# Side-chain swaps in an antibody Fv against a putative phosphoenolpyruvate phosphomutase

The target is a *Xenorhabdus cabanillasii* protein, possibly a single domain of it, that resembles a putative phosphoenolpyruvate phosphomutase. The site is mostly helical, with some adjoining loop, and mixes charged and hydrophobic side chains.

Target sequence: MIFARLESLIAGYGIEDALERAHSYIKSGASGIMIHSCKDTPNEIIDFSKIFRKKYPKLPLICVPTAYSMTYHKELSDAGFNIIIYANHMLRAAYKAMEYVSHEILKHGRTAEIEKDCISVKKVINLIPNVS

Starting Fv: VH: EVKLEESGGGLVQAGGSMKLSCVASGFIFSFKFLNWVRQSPEKGLEWVAEIKPEGLDDATHYAESVKGRFSISRDDSRSTVYLQMNNLRAEDTGIYYCTRLTRGRGGRKSYWGQGTSVTVSS VL: DIVLTQSPASLAVSPGQRATISCRPSESSLHINPDNLNWFQQKPGQPPKLLIYAASNRASGVPARFTGSGSGTDFSLNIHPMEEDDIAMYFCQQKHRYPYTFGGGTKLEIK

Predicted structure:
């Protein structure tokens, strides 16, 4: 199963180019299409999906909404996307949390002030079950 | 090779009707935005209408001067865009071009037909 | 509607010299996104041909002597050095918003 990633929108070539490349990849055997956009609105992504679905009503279609963060996943699924990938939010949230904790320890010279922002050591240990 | 070929023009009396056709080849027609643009010595180039690919809301747009009188449509099975022109006026006289503007890896390119002449007599 | 004012309406230029054509929205507070500003060249008996897109990008096959510039409220097309093959009508076009509109045109001739 091979998914072809389309860069047309990021490159500024527009949805007509994206549709033509999608068609070419499908004719060459791609099992599905992933379309990517760096714009903060989903308009091009949604328009692509609506036109694409007229020609390919069932083929898997993937989006990766990082830049268009205000868009609800229902809006994307209603437009025809089957798979919605939230590719980096957990990592970015983890980094922000670690950065805050490190700054607070340096600021206060101790951990008391940030203990409320951490799960307990007991909980961490129980994330991986022990045999006793 | 991309081709756009207009037909259906001619002489028509004011108040009459005429339907223009544009047959396209050399590209995937169902994916394309298509436009009519007209030209006269008095007004120069004037955008008339655009039709978007099937599936989109708000699929047709018109110049204010033709709104309510002209209707753009498409038949994807025949790779043809149409312009139905009703209640024609002398000011509608001109050469009517079927056109599209593409974006792609080599930049942007415009495609125009040779045009079809419309003359509206009083 | 966005009205595009081209100036001059007619221009005669000696070969080898510079021709400059301006295109401005009539409403001075209106900013046109350069991505949606195009220039077309039309030679006698031919349909228009895309010359410049996105205010400053040359279409395929367009010689380097054609340069476009500007943003927002003032756009220009420069031809330097002027050649006899450049005798044509020149039109700017906005696709910033519906309805799409063209400037009134500039007739470029050899002096």
């Amino acid at each position: 199963m091979i998914f072809a990633r389309l860069e047309s929108l990021i490159a500024g070539y527009g949805i007509e180019d994206a549709l033509e490349r999608a068609h070419s990849y499908i004719k060459s055997g791609a099992s599905g299409i992933m379309i990517h956009s760096c714009k903060d609105t989903p308009n091009e992504i949604i328009d692509f999906s609506k036109i694409f679905r007229k020609k390919y009503p069932k083929l898997p279609l993937i989006c990766v909404p990082t830049a268009y963060s205000m868009t609800y996943h229902k809006e994307l699924s209603d437009a025809g996307f089957n798979i919605i990938i939230y590719a980096n939010h957990m990592l970015r949230a983890a980094y922000k949390a670690m950065e805050y904790v490190s700054h607070e320890i340096l600021k206060h010279g101790r951990t008391a002030e940030i203990e409320k922002d951490c799960i307990s050591v007991k909980k961490v240990i129980n994330l991986i079950p022990n045999v006793s | 090779e991309v081709k756009l070929e207009e037909s259906g023009g001619g002489l028509v009396q004011a108040g009459g009707s005429m339907k223009l056709s544009c047959v396209a080849s050399g590209f995937i027609f169902s994916f394309k935005f298509l436009n009519w643009v007209r030209q006269s010595p008095e007004k120069g180039l004037e955008w008339v209408a655009e039709i978007k690919p099937e599936g989109l809301d708000d699929a047709t747009h018109y110049a204010e001067s033709v709104k309510g009188r002209f209707s753009i449509s498409r038949d994807d099975s025949r790779s043809t865009v149409y312009l139905q022109m009703n209640n024609l006026r002398a000011e509608d006289t001109g050469i009517y071009y079927c056109t599209r503007l593409t974006r792609g890896r080599g930049g942007r390119k415009s495609y125009w037909g040779q045009g079809t002449s419309v003359t509206v007599s009083s | 509607d966005i009205v595009l004012t081209q100036s001059p309406a007619s221009l005669a230029v000696s070969p080898g010299q510079r021709a400059t054509i301006s295109c401005r929205p009539s409403e001075s507070s209106l900013h046109i996104n350069p991505d949606n500003l195009n220039w077309f060249q039309q030679k006698p008996g031919q349909p228009p041909k895309l010359l410049i897109y996105a205010a400053s990008n040359r279409a395929s096959g367009v010689p380097a002597r054609f340069t476009g510039s500007g943003s927002g409220t003032d756009f220009s097309l420069n031809i330097h050095p002027m050649e006899e093959d450049d005798i044509a009508m020149y039109f700017c076009q906005q696709k910033h918003r519906y309805p799409y509109t063209f400037g009134g045109g500039t007739k470029l001739e050899i002096k």

Numbering runs sequentially along each chain and follows no antibody scheme. All structures and binding outcomes here come from computer prediction, and none has been measured.

At the start, heavy-chain CDR-H1 lies along the target helix bearing Glu16, Leu19, Glu20 and His23. CDR-H2 meets the target's Asp47, Lys50 and Ile51, while CDR-H3 reaches its Tyr13 and Arg21. Each candidate is built on the current lead and compared with it.

## Heavy-chain Leu56 to phenylalanine

Phenylalanine in place of heavy-chain Leu56 gives a large predicted loss. Leucine in CDR-H2 rests against the target's Asp47, Lys50 and Ile51, whereas this candidate has no reliable modelled pose. A rigid ring may fit that surface poorly, but there are no contacts to confirm it.

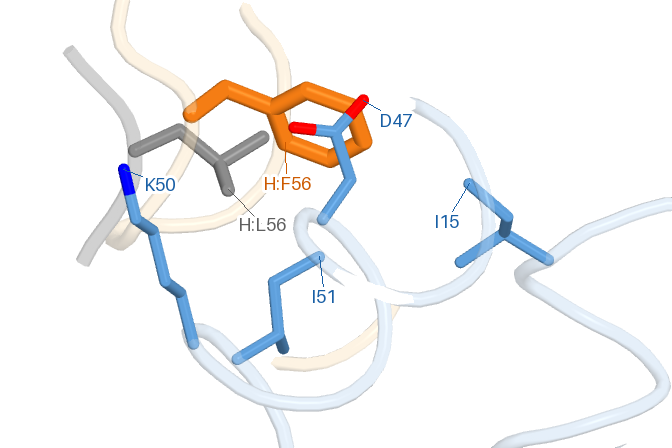
Phenylalanine in place of heavy-chain Leu56 near target Ile15, Asp47, Lys50 and Ile51, with the old side chain gray, the new one orange and target residues blue. The close-ups each come from a single predicted structure, whose polar contacts are dashed; some don't hold up in repeat predictions, and the text doesn't count them.

## Heavy-chain Phe31 to leucine

Leucine in place of heavy-chain Phe31 is expected to reduce affinity sharply. The CDR-H1 ring spans the target's Leu19, Glu20, His23 and Lys55, and with leucine the placement of the Fv becomes uncertain. Greasiness alone is probably not enough to replace a broad, flat ring.

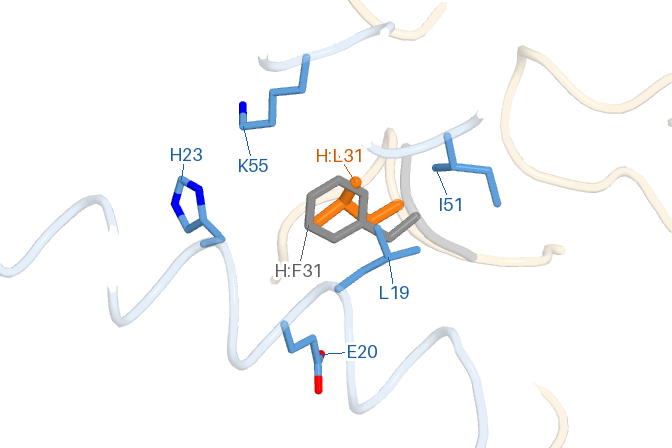
Leucine in place of heavy-chain Phe31, with target Leu19, Glu20, His23, Ile51 and Lys55.

## Heavy-chain Phe33 to tyrosine

With tyrosine in place of heavy-chain Phe33, predicted binding is unchanged. Packing and a backbone hydrogen bond to the target's Glu16 survive, while contact with its Ile15 goes. The hydroxyl seems tolerated without adding anything, so the starting design remains the current lead.

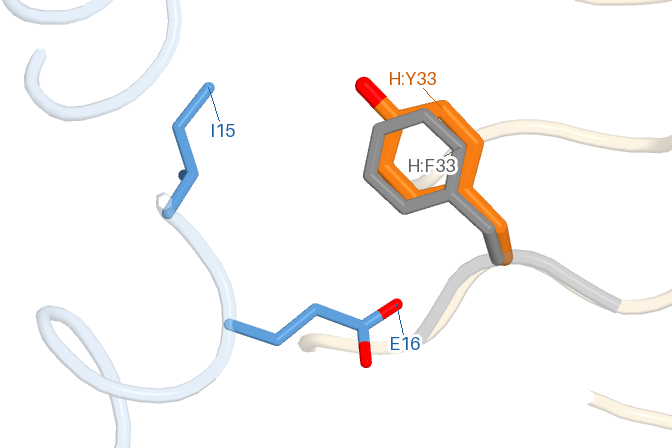
Tyrosine in place of heavy-chain Phe33, beside target Ile15 and Glu16.

## Heavy-chain Leu56 to tyrosine

Tyrosine in place of heavy-chain Leu56 is predicted to diminish binding. It still meets the target's Asp47 and Ile51 but loses Lys50. Both aromatics fare worse than leucine, which suggests a shape preference, though the contacts do not say why tyrosine costs less than phenylalanine.

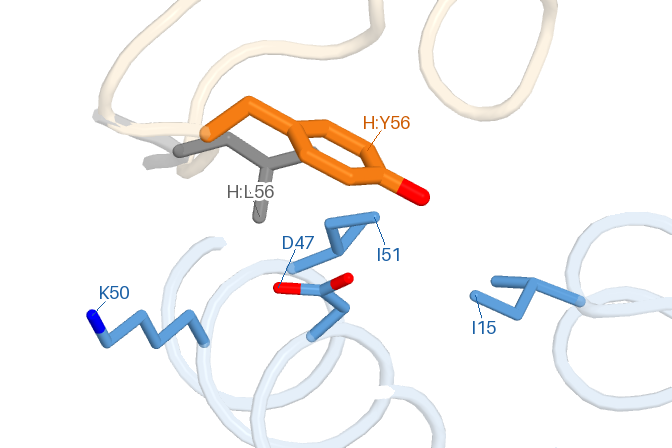
Tyrosine in place of heavy-chain Leu56, with target Ile15, Asp47, Lys50 and Ile51.

## Heavy-chain Arg105 to proline

Proline in place of heavy-chain Arg105 is expected to enhance affinity. The CDR-H3 arginine lies against the target's Tyr13 and Arg21, putting like charges together. Proline keeps only the Tyr13 contact, so it plausibly relieves repulsion and may also stiffen the loop. This candidate becomes the current lead.

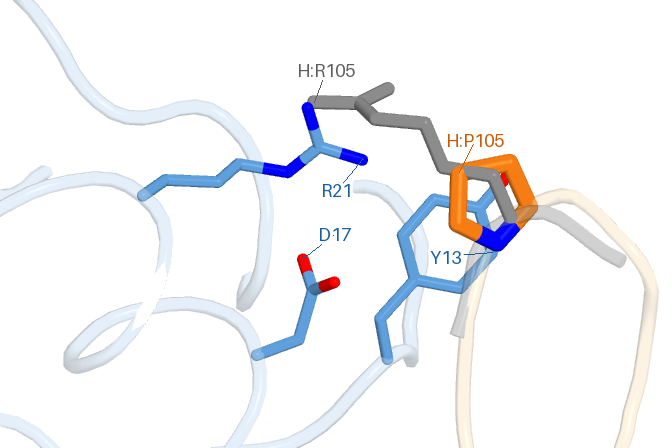
Proline in place of heavy-chain Arg105, near target Tyr13, Asp17 and Arg21.

## Heavy-chain Lys32 to histidine

Histidine in place of heavy-chain Lys32 brings a predicted gain. Lysine packs against the target's Glu16 and Glu20 but forms a salt bridge only with Glu20. Histidine keeps the packing and hydrogen-bonds to both, perhaps because its ring holds polar nitrogens in a suitable geometry.

Elsewhere, heavy-chain Arg103 takes over from Arg100 in pairing with the target's Glu16, and heavy-chain Pro105 gains contact with target Gly12. Heavy-chain Glu54 and Asp57 lose their contacts with target Lys54 and Lys50, respectively. The swap is carried forward.

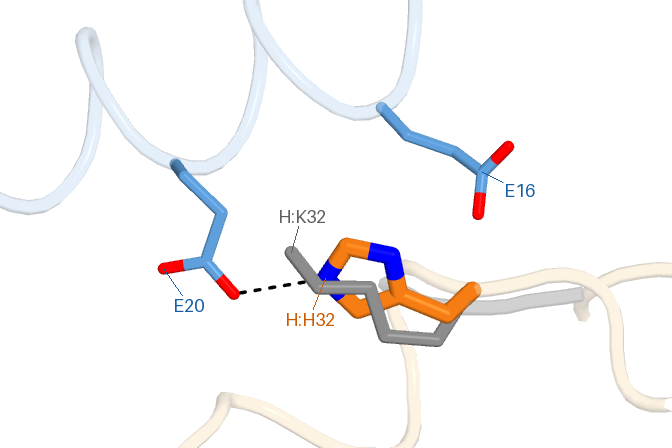
Histidine in place of heavy-chain Lys32, with target Glu16 and Glu20.

## Heavy-chain Gly107 to serine

Serine in place of heavy-chain Gly107 leaves predicted binding about the same. Neither residue touches the target consistently at this CDR-H3 position, and glycine stays.

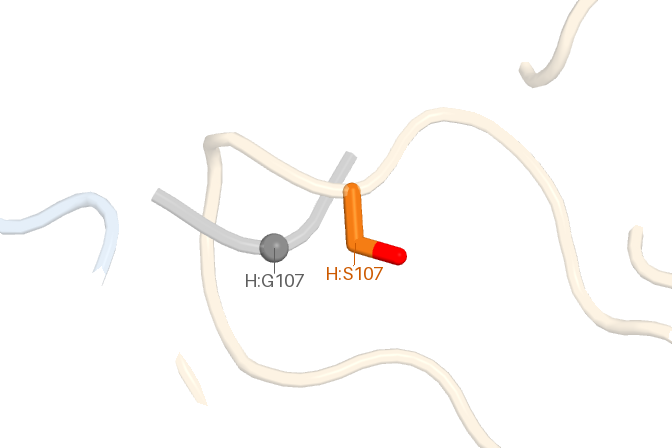
Serine in place of heavy-chain Gly107, with no target residue near enough to draw.

## Heavy-chain Ile28 to leucine

Leucine in place of heavy-chain Ile28 makes no clear difference to expected affinity. It keeps isoleucine's packing against the target's Glu20 and His23, but drops the Lys55 contact and a backbone hydrogen bond to Glu20. Heavy-chain Phe31 also loses target Glu20, and heavy-chain Arg103 its salt bridge. The contacts do not explain why this costs so little, and isoleucine is retained.

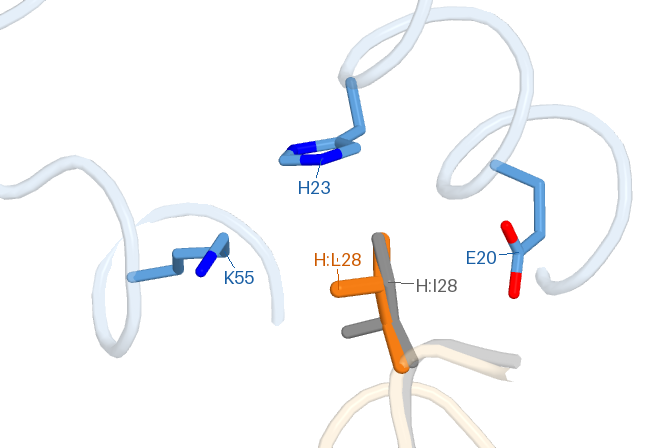
Leucine in place of heavy-chain Ile28, near target Glu20, His23 and Lys55.

## Heavy-chain Gly104 to glutamate

Predicted binding is unchanged by glutamate in place of heavy-chain Gly104. Glycine only grazes the target's Gly12, and glutamate finds no lasting partner, so the added charge appears to go unused.

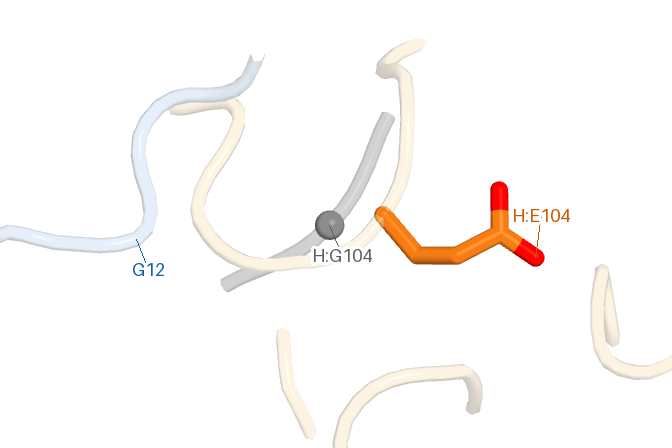
Glutamate in place of heavy-chain Gly104, near target Gly12.

## Heavy-chain Gly104 to alanine

Alanine in place of heavy-chain Gly104 is predicted to be neutral. It trades glycine's glancing touch on the target's Gly12 for packing against Tyr13, to no evident benefit. The position looks permissive, and neither swap here is kept.

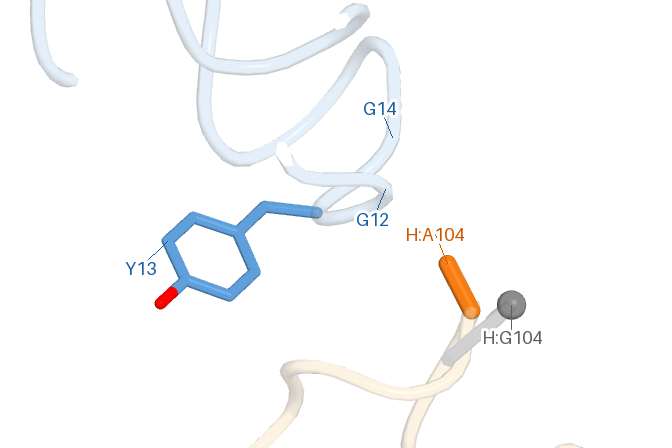
Alanine in place of heavy-chain Gly104, with target Gly12, Tyr13 and Gly14.

## Heavy-chain Phe31 to methionine and Pro53 to tyrosine

Methionine in place of heavy-chain Phe31, together with tyrosine in place of heavy-chain Pro53, is expected to reduce affinity. Methionine keeps the target's Leu19 and Lys55 and reaches its Tyr56, but gives up Glu20 and His23. The new tyrosine extends proline's contact with target Ile51 to Ile15 and Leu19, and hydrogen-bonds to the Glu16 backbone.

Heavy-chain Arg100 gains a salt bridge with target Glu20, while heavy-chain His32 loses its hydrogen bond there. Removing the Phe31 ring may outweigh the additions, but the effects of the two swaps cannot be separated.

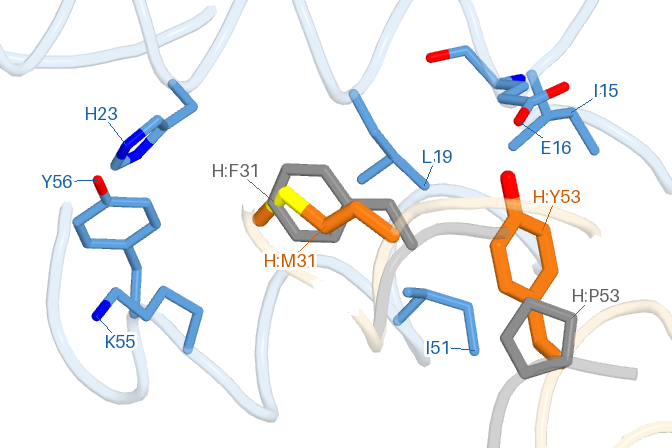
Methionine and tyrosine in place of heavy-chain Phe31 and Pro53, with target Ile15, Glu16, Leu19, His23, Ile51, Lys55 and Tyr56.

## Heavy-chain Gly55 to alanine and Leu56 to aspartate

Alanine in place of heavy-chain Gly55, plus aspartate in place of heavy-chain Leu56, gives a predicted loss. Glycine skims the target's Lys50 and Lys54, and alanine merely skims Ile51. Aspartate surrenders leucine's packing for a faint touch on target Lys50. A short acid seems ill suited beside the target's Ile51 and Asp47, although alanine may share the blame.

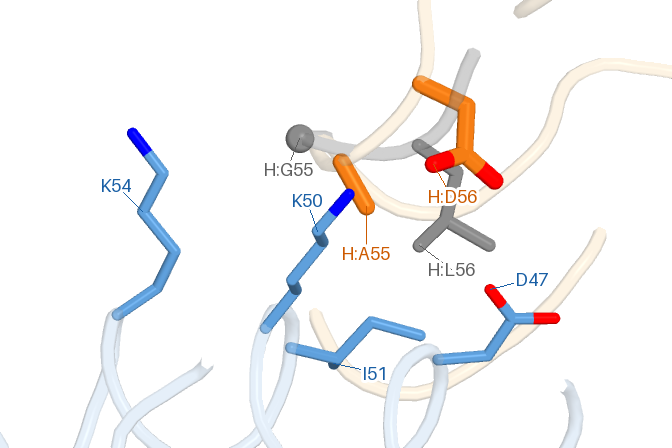
Alanine and aspartate in place of heavy-chain Gly55 and Leu56, near target Asp47, Lys50, Ile51 and Lys54.

## Heavy-chain Glu54 to aspartate

Expected affinity holds level with aspartate in place of heavy-chain Glu54. Both acids only brush the target's Ile51 and Lys54, with aspartate also brushing Lys50. In CDR-H3, Arg108 gains target Tyr13, while Arg103 loses target Glu16 and Pro105 loses target Gly12. The current lead stands.

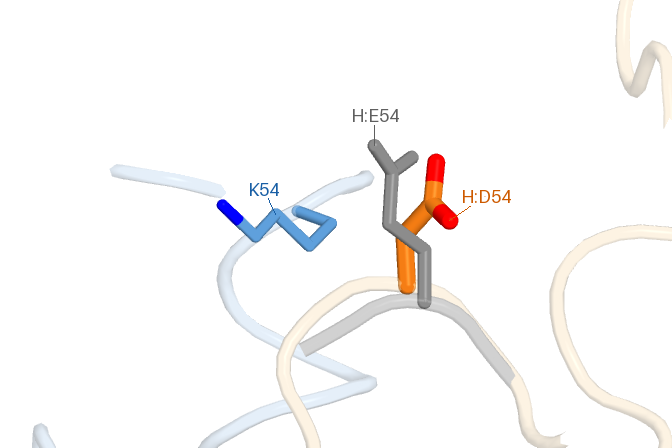
Aspartate in place of heavy-chain Glu54, beside target Lys54.

## Heavy-chain Gly106 to arginine and light-chain Ile32 to leucine

Arginine in place of heavy-chain Gly106, with leucine in place of light-chain Ile32, is predicted to boost binding. Arginine preserves glycine's backbone-to-backbone hydrogen bond with the target's Gly12 and adds packing there. Heavy-chain Arg100 regains its salt bridge with target Glu16, and heavy-chain Arg108 settles against target Tyr13.

The light-chain position, in CDR-L1, makes no steady target contact before or after. That points toward arginine as the cause, but neither swap is tested alone. Both enter the current lead.

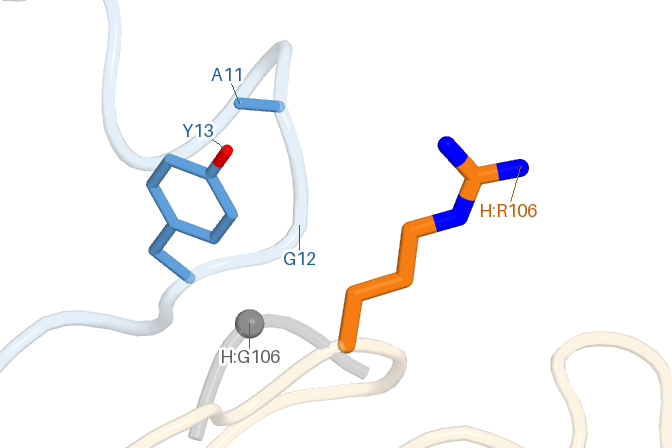
Arginine in place of heavy-chain Gly106, with target Ala11, Gly12 and Tyr13.

## Heavy-chain His32 to asparagine

With asparagine in place of heavy-chain His32, predicted binding is greatly reduced. Histidine's hydrogen bonds and packing with the target's Glu16 and Glu20 dwindle to slight touches. The pose shifts, so heavy-chain Ile28 and Phe31 both lose target Glu20, and Phe31 picks up target Ile51. Asparagine probably lacks the reach and surface that lysine and histidine offer.

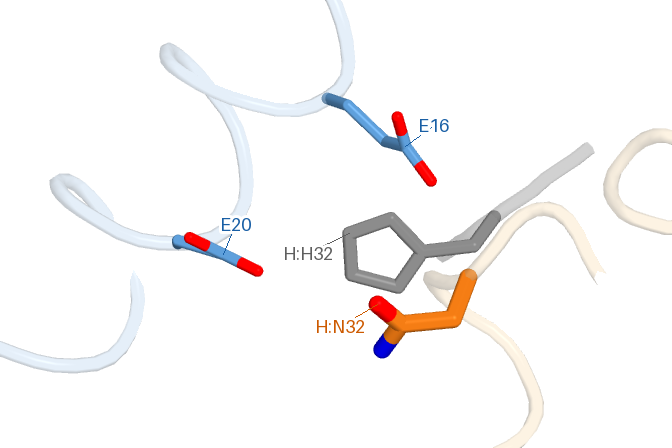
Asparagine in place of heavy-chain His32, with target Glu16 and Glu20.

## Heavy-chain Leu56 to glutamine

Glutamine in place of heavy-chain Leu56 yields a predicted loss. Like tyrosine, it keeps the target's Asp47 and Ile51 but misses Lys50, and heavy-chain Phe33 also slips off target Ile15. A polar amide appears unable to reproduce leucine's hydrophobic fit, so leucine stays.

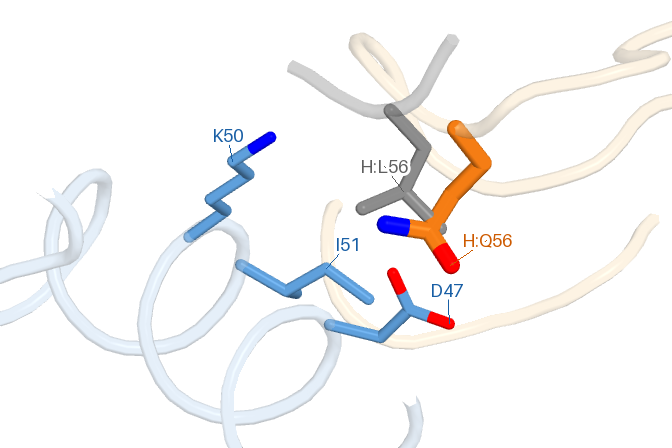
Glutamine in place of heavy-chain Leu56, near target Asp47, Lys50 and Ile51.

## The final design and what the target wants

The best design carries heavy-chain His32, Pro105 and Arg106 plus light-chain Leu32. Its interface is modelled with confidence, and its predicted binding is far better than that of the starting Fv.

Final Fv: VH: EVKLEESGGGLVQAGGSMKLSCVASGFIFSFHFLNWVRQSPEKGLEWVAEIKPEGLDDATHYAESVKGRFSISRDDSRSTVYLQMNNLRAEDTGIYYCTRLTRGPRGRKSYWGQGTSVTVSS VL: DIVLTQSPASLAVSPGQRATISCRPSESSLHLNPDNLNWFQQKPGQPPKLLIYAASNRASGVPARFTGSGSGTDFSLNIHPMEEDDIAMYFCQQKHRYPYTFGGGTKLEIK

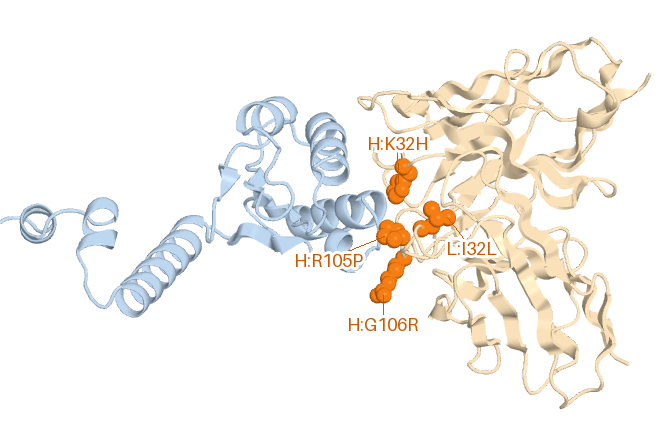
The whole final complex, with the target pale blue, the binder pale orange and side chains that differ from the start as orange spheres.

The heavy chain carries the interface. The predictions favor histidine at its position 32 to engage the target's Glu16 and Glu20, with heavy-chain Arg100 and Arg103 also pairing with Glu16. They favor a phenylalanine ring at heavy-chain 31, across target Leu19 and His23, and a compact, branched leucine at heavy-chain 56, against target Asp47, Lys50 and Ile51.

In CDR-H3, the favored arrangement is an uncharged proline at 105 and backbone hydrogen bonds from Arg106 and Gly107 to the target's Gly12. Heavy-chain positions 28, 33, 54, 104 and 107 tolerate the swaps tried.

The predictions argue against shrinking heavy-chain 31 or 32, and against aromatic or polar side chains at heavy-chain 56. Positive charge near the target's Arg21 also looks worth avoiding, although heavy-chain Arg108 sits close to it in the final design.